A tryptophan on a loop near the end of the chain was the largest residue in the binding site of this target, an archaeal DUF4258 domain-containing protein. The site also took in aromatic, aliphatic and charged residues, mostly on strands. The binder was a nanobody of 125 residues, numbered here sequentially along its chain. All structures and binding effects described below were predicted by computation, and none was measured in a laboratory.

Target sequence: MIIVVIISEHAKEQLVKSGITENEVIEAIKNCEIIFEEIDPRFGTKKYSKLPLGTKSLIVVWFINKNNEEEVITAYWRRNRKWEK

Starting nanobody: QVQLVESGGGSVQAGGSLRLSCAASGSVERIKIFGWFRQAPGKEREGVAALNLLIDIPYYADSVKGRFTVSLDNAKNTVYLQMNSLKPEDTALYYCAAALKSTSPQLNKDVYNYWGQGTQVTVSA

Co-folded model of the target and the binder:
Amino acid sequence: MIIVVIISEHAKEQLVKSGITENEVIEAIKNCEIIFEEIDPRFGTKKYSKLPLGTKSLIVVWFINKNNEEEVITAYWRRNRKWEK
Amino acid sequence: QVQLVESGGGSVQAGGSLRLSCAASGSVERIKIFGWFRQAPGKEREGVAALNLLIDIPYYADSVKGRFTVSLDNAKNTVYLQMNSLKPEDTALYYCAAALKSTSPQLNKDVYNYWGQGTQVTVSA
């Protein structure tokens, strides 16, 4: 059995408001590169994954929780720079 | 090679505003983080604001939060520092900096590879 990405009910609500699907979040975490990490007192290592989608990219912020599961903090859209594909 | 040129410094009375500009040229596509730093006489250079271009997240020193805003004009490869509600303790030489790796902490001067020559900001009481 494969453990699916943990998305809280609050996070699910924010994804809907931002026009982000849960499948896009899962795709970013499972299959896309981590482009940035930083240490956070609350989450340990915050990880930033990028899913390119044309002229914009989905950025998903996540961490490995105490149960060793991938857990979503937030996600948002970013317009790509001219030199990005 | 990246070149950074700051402008917009000057003298202002406390409570005033200034907008600094930093024009980047050369291999600008390699830049991952823009930073603003400042150095007052007799003090170490300290981080003021940074913008992580990979994730579009700004970072600020506590002393300037709510007063300073960093932003980017991507078409001009120019980063700005809008400084509002200026205080005499903001008086310093302000530097633009660029980092080629996206690492933490963003306000740590040691992760920056390229530096401008600085622009003076003087805030009188």

At the start, the nanobody's CDR2 loop supplied most of the contacts. Its Ile55 lay against target Phe36 and Tyr48, and the backbones of Leu53, Leu54 and Ile55 hydrogen-bonded to target Arg81, Arg78 and Tyr76, respectively. Each candidate was compared with the parent sequence, meaning the best design up to that point. All mutations were in the nanobody.

The first candidate combined Y59F in CDR2 with S102Y in CDR3, and by the model it was much less likely to bind. Tyr59 had hydrogen-bonded to target Glu38, and Ser102 had rested against target Phe36. Phenylalanine lacks tyrosine's hydroxyl, and tyrosine needs far more room than serine, but the candidate could not be placed reliably on the target, and neither mutation could be singled out.

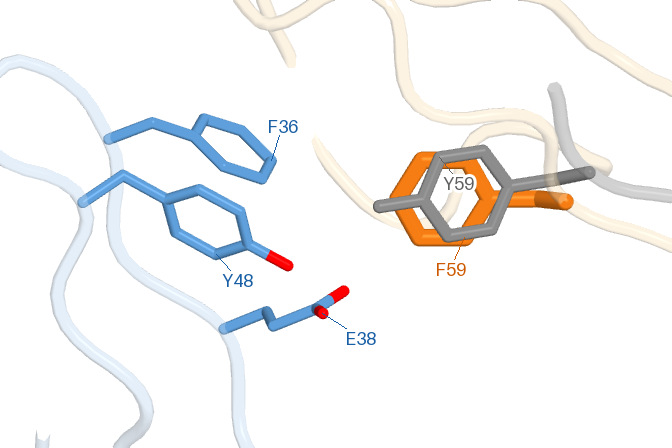
Y59F beside target Phe36, Glu38 and Tyr48, with the old side chain in gray, the new one in orange and the target in blue. Only one of the repeated predictions is pictured each time, with dashes for its possible hydrogen bonds; the text counts only contacts that most of the models share.

E29R, in CDR1, made binding more likely in the model. Arginine lay against target Trp83, as glutamate had, and its positive charge may have suited the electron-rich ring better. Elsewhere, the Leu53 backbone gained a hydrogen bond to target Arg78, and Asp56 gained a salt bridge to the same residue. This candidate became the parent sequence.

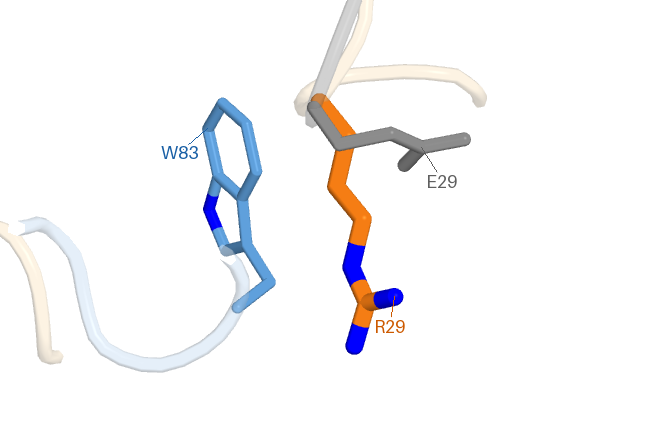
E29R beside target Trp83.

With R29I and S102I together, the predicted likelihood of binding fell. Ile29 still met target Trp83, and Ile102 pressed on target Phe36, which serine now only grazed. Hydrophobic contact alone was thus no guarantee of improvement, although either mutation could have caused the loss.

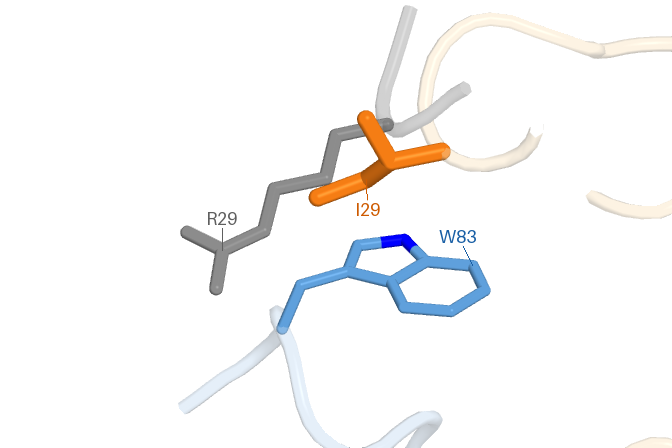
R29I beside target Trp83.

I55S, in CDR2, left the nanobody far less likely to bind, by the model. In the parent sequence, Ile55 nestled among target Ile35, Phe36 and Tyr48 while its backbone bonded to Tyr76. No dependable arrangement emerged with serine, which was probably too small and polar to fill that hydrophobic patch.

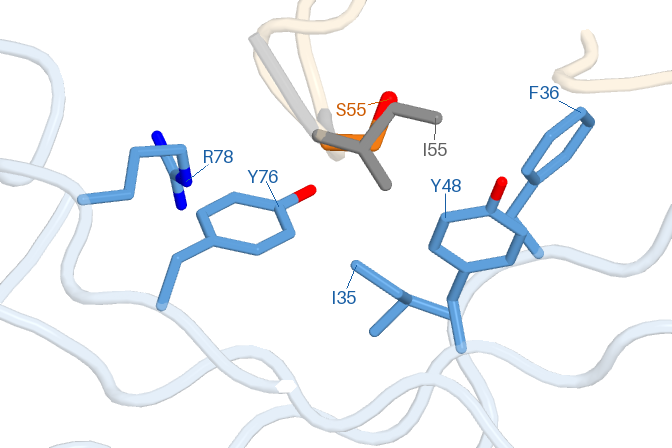
I55S among target Ile35, Phe36, Tyr48, Tyr76 and Arg78.

The next candidate paired Y59D with Q106F in CDR3, and the model judged it less likely to bind. Asp59 gave up the hydrogen bond to target Glu38 and found no lasting partner. Phe106 leaned on target Phe36, which glutamine had hardly reached, but Ile55 lost touch with target Ile35. The large new ring may have disturbed the fit nearby, though the two mutations were not separated here.

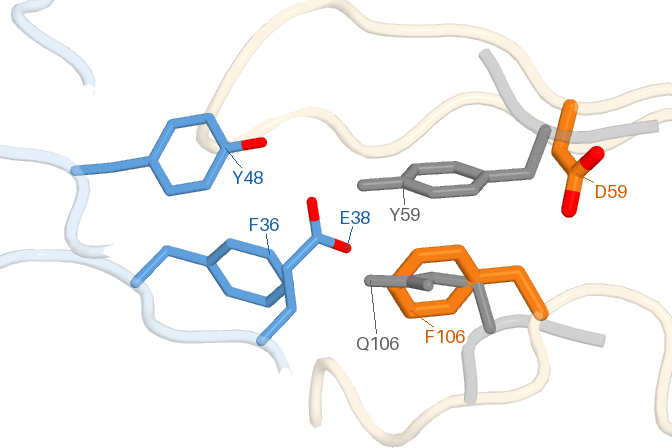
Y59D and Q106F near target Phe36, Glu38 and Tyr48.

I57H with Y59R, both in CDR2, also lowered the modelled chance of binding. Arg59 replaced the hydrogen bond to target Glu38 with a salt bridge, while His57 only brushed target Tyr76, against which isoleucine had rested. An exposed salt bridge competes with water and may have been too little to offset the poorer packing.

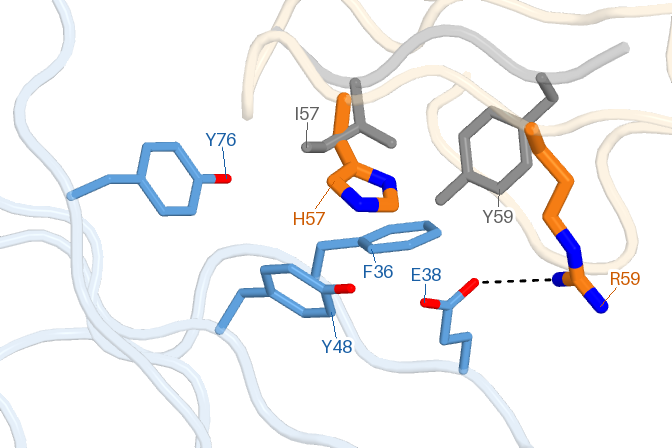
Y59R and I57H near target Glu38 and Tyr76.

A candidate carrying I55D was predicted to be much less likely to bind. It had no reliable placement on the target. Aspartate would have brought a charge among target Ile35, Phe36 and Tyr48, and stripping water from a carboxylate is costly without a compensating partner.

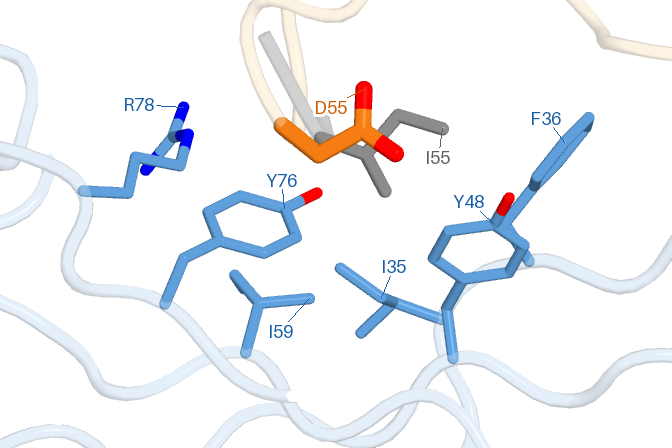
I55D, laid onto the earlier design's pose, among target Ile35, Phe36, Tyr48 and Tyr76.

Under I55Q, the computed likelihood of binding again dropped sharply, and the complex was uncertain. Glutamine is neutral and longer than serine, so charge or small size alone could not explain all three results. The patch seemed to require a nonpolar side chain of suitable shape.

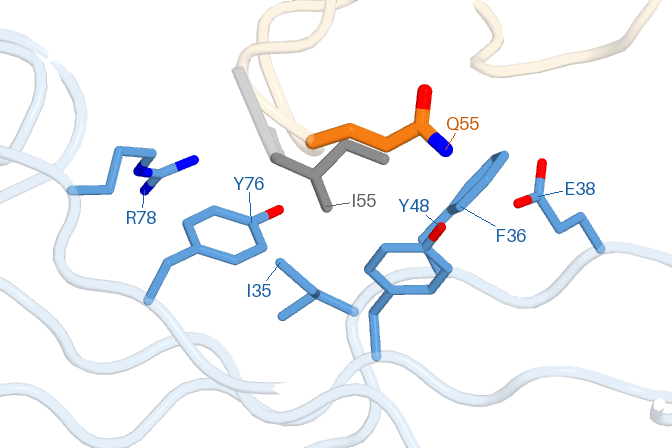
I55Q among target Ile35, Phe36, Tyr48 and Tyr76.

L53W, in CDR2, was less likely to bind, according to the model. Tryptophan settled against target Arg81 and Trp83 and kept the backbone bond to Arg81, while Leu54, Asn74 and Ala75 of the nanobody gained contacts. However, target Arg78 lost both its bond to the backbone at position 53 and its salt bridge with Asp56. The bulky ring may have shifted the loop, trading these interactions for less useful ones.

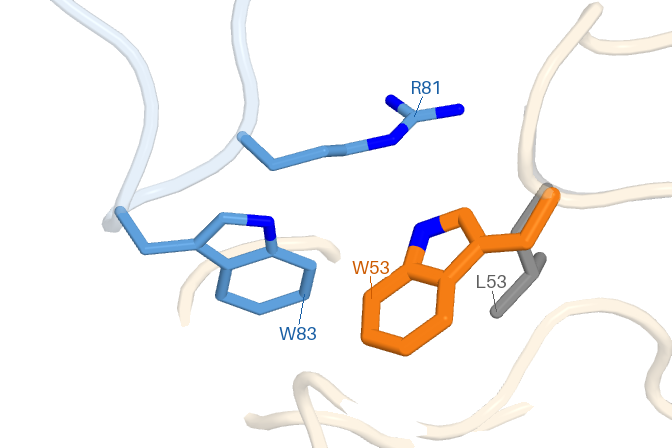
L53W beside target Arg81 and Trp83.

L53E left the predicted chance of binding about the same. Glutamate preserved both backbone bonds, to target Arg78 and Arg81, and added salt bridges to both arginines, perhaps only enough to repay the cost of shedding water. Together with the tryptophan result, this suggested that the backbone's position mattered more than extra side-chain contacts. Leucine was retained.

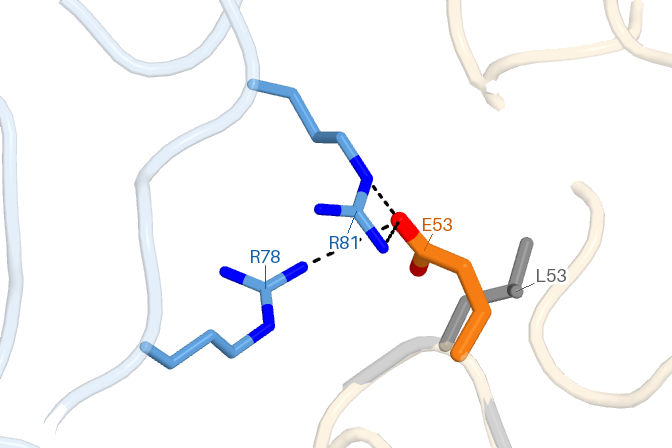
L53E beside target Arg78 and Arg81.

The combination of R30S in CDR1 and S102A was more likely to bind, by the model, and became the parent sequence. Neither arginine nor serine at position 30 made lasting contact with the target. Ala102 sat against target Phe36 where serine had scarcely reached it, and a small methyl group plausibly suited that ring. An indirect contribution from R30S could not be excluded.

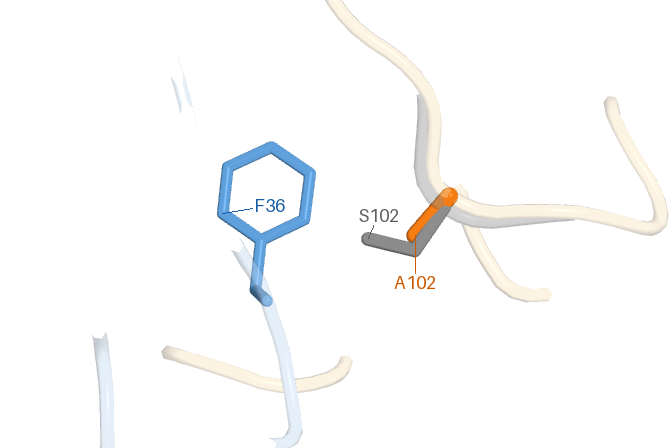
S102A beside target Phe36.

When L53W was joined by A102I, binding became far less likely in the model. Trp53 again met target Arg81 and Trp83, and again both the backbone bond and the Asp56 salt bridge to target Arg78 disappeared. Ile102 touched target Phe36 as alanine had, but Tyr59 no longer lay against target Glu38. The loss exceeded that from L53W alone in the earlier parent sequence, hinting that bulk at position 102 added to the harm.

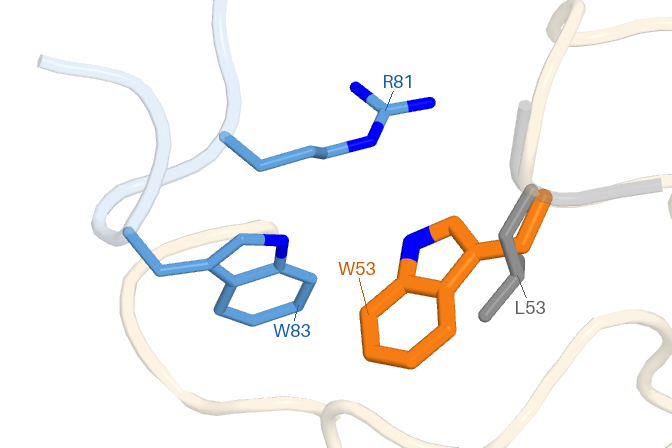
L53W near target Arg81 and Trp83.

Y59D on its own made no appreciable difference to the predicted likelihood of binding, and was not kept. The contacts with target Glu38 vanished and Asp56 lost its packing against target Arg78, while Ser104 in CDR3 came to rest on target Phe36. Tyrosine's hydrogen bond therefore appeared dispensable in this background. That cast suspicion on S102Y and Q106F in the earlier pairs, without proving either responsible.

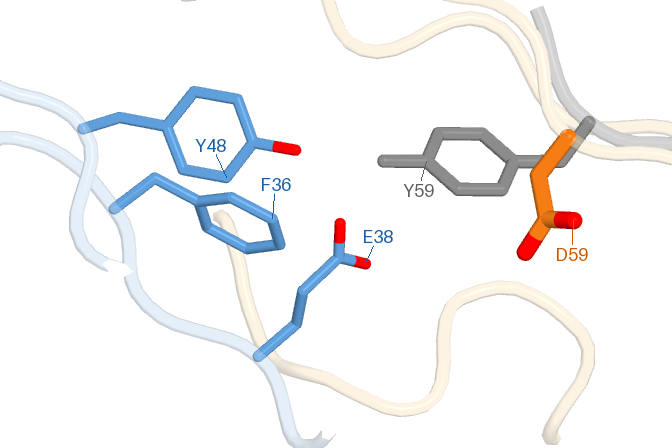
Y59D near target Phe36, Glu38 and Tyr48.

Q106V raised the modelled likelihood of binding and was carried into the parent sequence. Glutamine had only skimmed target Phe36 and Glu38, whereas valine fitted against Phe36. Nearby Ser104 also engaged that ring and formed a hydrogen bond to the backbone of target Glu37. A compact hydrophobic side chain may have let CDR3 seat itself along the strand in a way that phenylalanine had not.

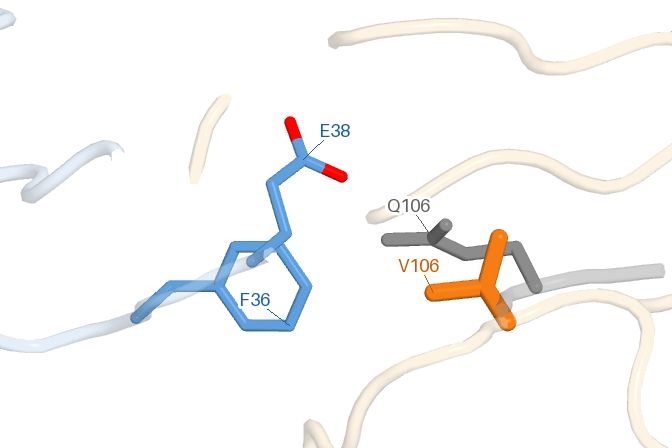
Q106V beside target Phe36 and Glu38.

The model rated S104L, in CDR3, much less likely to bind. Leucine still touched target Phe36 and Glu38, but the hydrogen bond to the Glu37 backbone was gone. Val106 also lost its contact with Phe36, and Tyr59 its packing against Glu38. Serine's hydroxyl and small size probably both helped the loop lie close to the target.

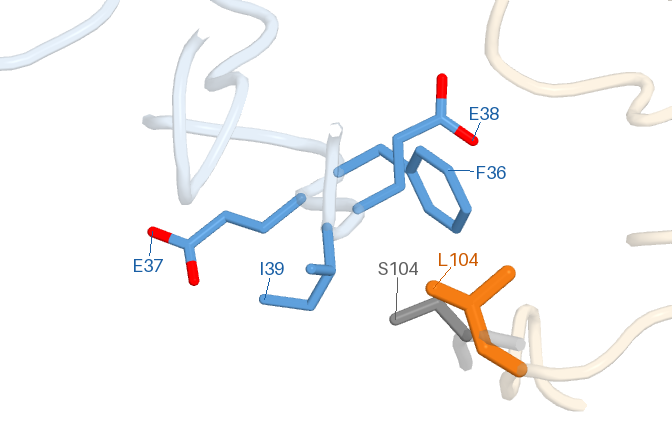
S104L beside target Phe36, Glu37, Glu38 and Ile39.

L53W combined with I55M sharply reduced the computed chance of binding. No trustworthy complex remained in which to trace the former bonds to target Arg78 and Arg81 or the packing around Tyr48. Flexible methionine may have fitted less snugly than branched isoleucine, but L53W had already been unfavorable alone, so methionine's share was unknown.

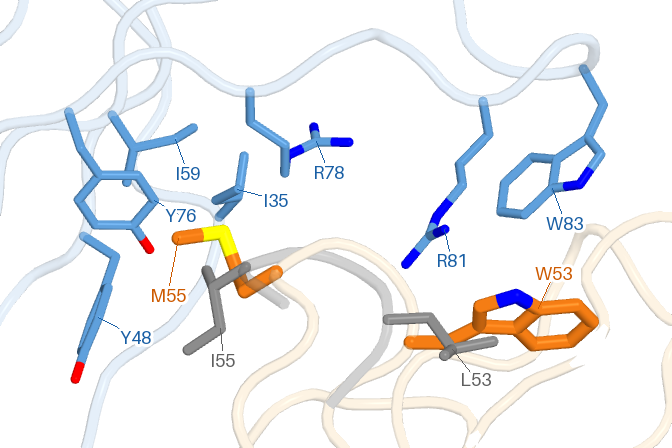
I55M and L53W near target Ile35, Tyr48, Arg78, Arg81 and Trp83.

With N113D, in CDR3, the nanobody was about as likely to bind as before, by the model. Neither residue made sustained contact with the target, which probably explained why the added charge mattered little. Asparagine was retained.

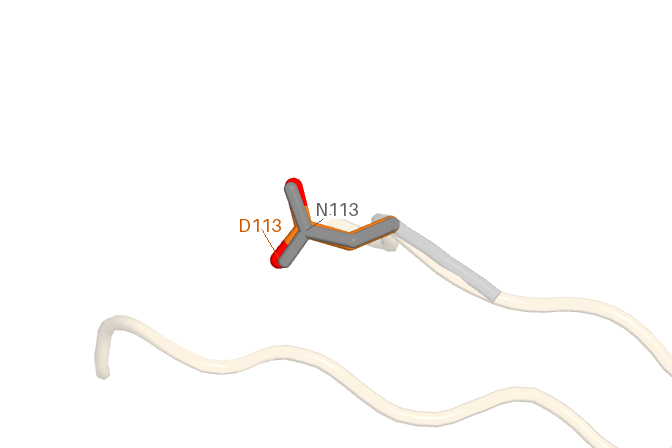
N113D, with no target residue close enough to be drawn.

The best design overall carried E29R, R30S, S102A and Q106V. By the model it was much more likely to bind than the starting nanobody, and its interface was predicted with confidence.

Final nanobody: QVQLVESGGGSVQAGGSLRLSCAASGSVRSIKIFGWFRQAPGKEREGVAALNLLIDIPYYADSVKGRFTVSLDNAKNTVYLQMNSLKPEDTALYYCAAALKATSPVLNKDVYNYWGQGTQVTVSA

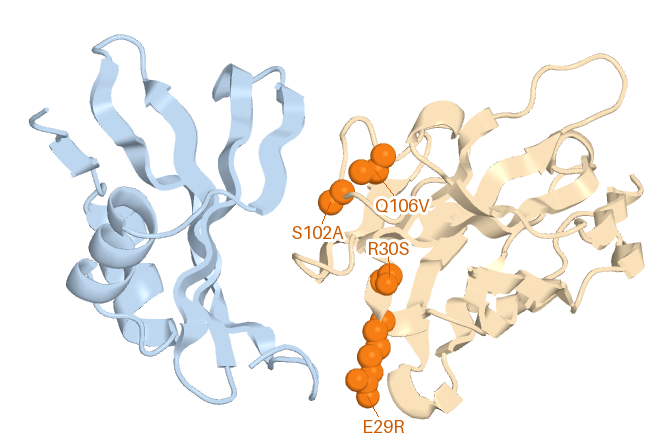
The final complex, with the target in pale blue, the nanobody in pale orange and the side chains that differ from the start as orange spheres.

The predictions favored a binder anchored by isoleucine at position 55, against target Ile35, Phe36 and Tyr48, with the CDR2 backbone and Asp56 holding target Arg78 and Arg81. Position 53 accepted leucine or glutamate, and arginine was preferred to glutamate at position 29, beside target Trp83. Around target Phe36, they favored compact CDR3 side chains: valine at 106, serine at 104 to bond with the Glu37 backbone, and probably alanine at 102. Positions 59 and 113 each tolerated aspartate. They argued against polar or charged residues at 55, tryptophan at 53, leucine at 104 and, on the weaker evidence of paired mutations, bulky residues at 102 or 106.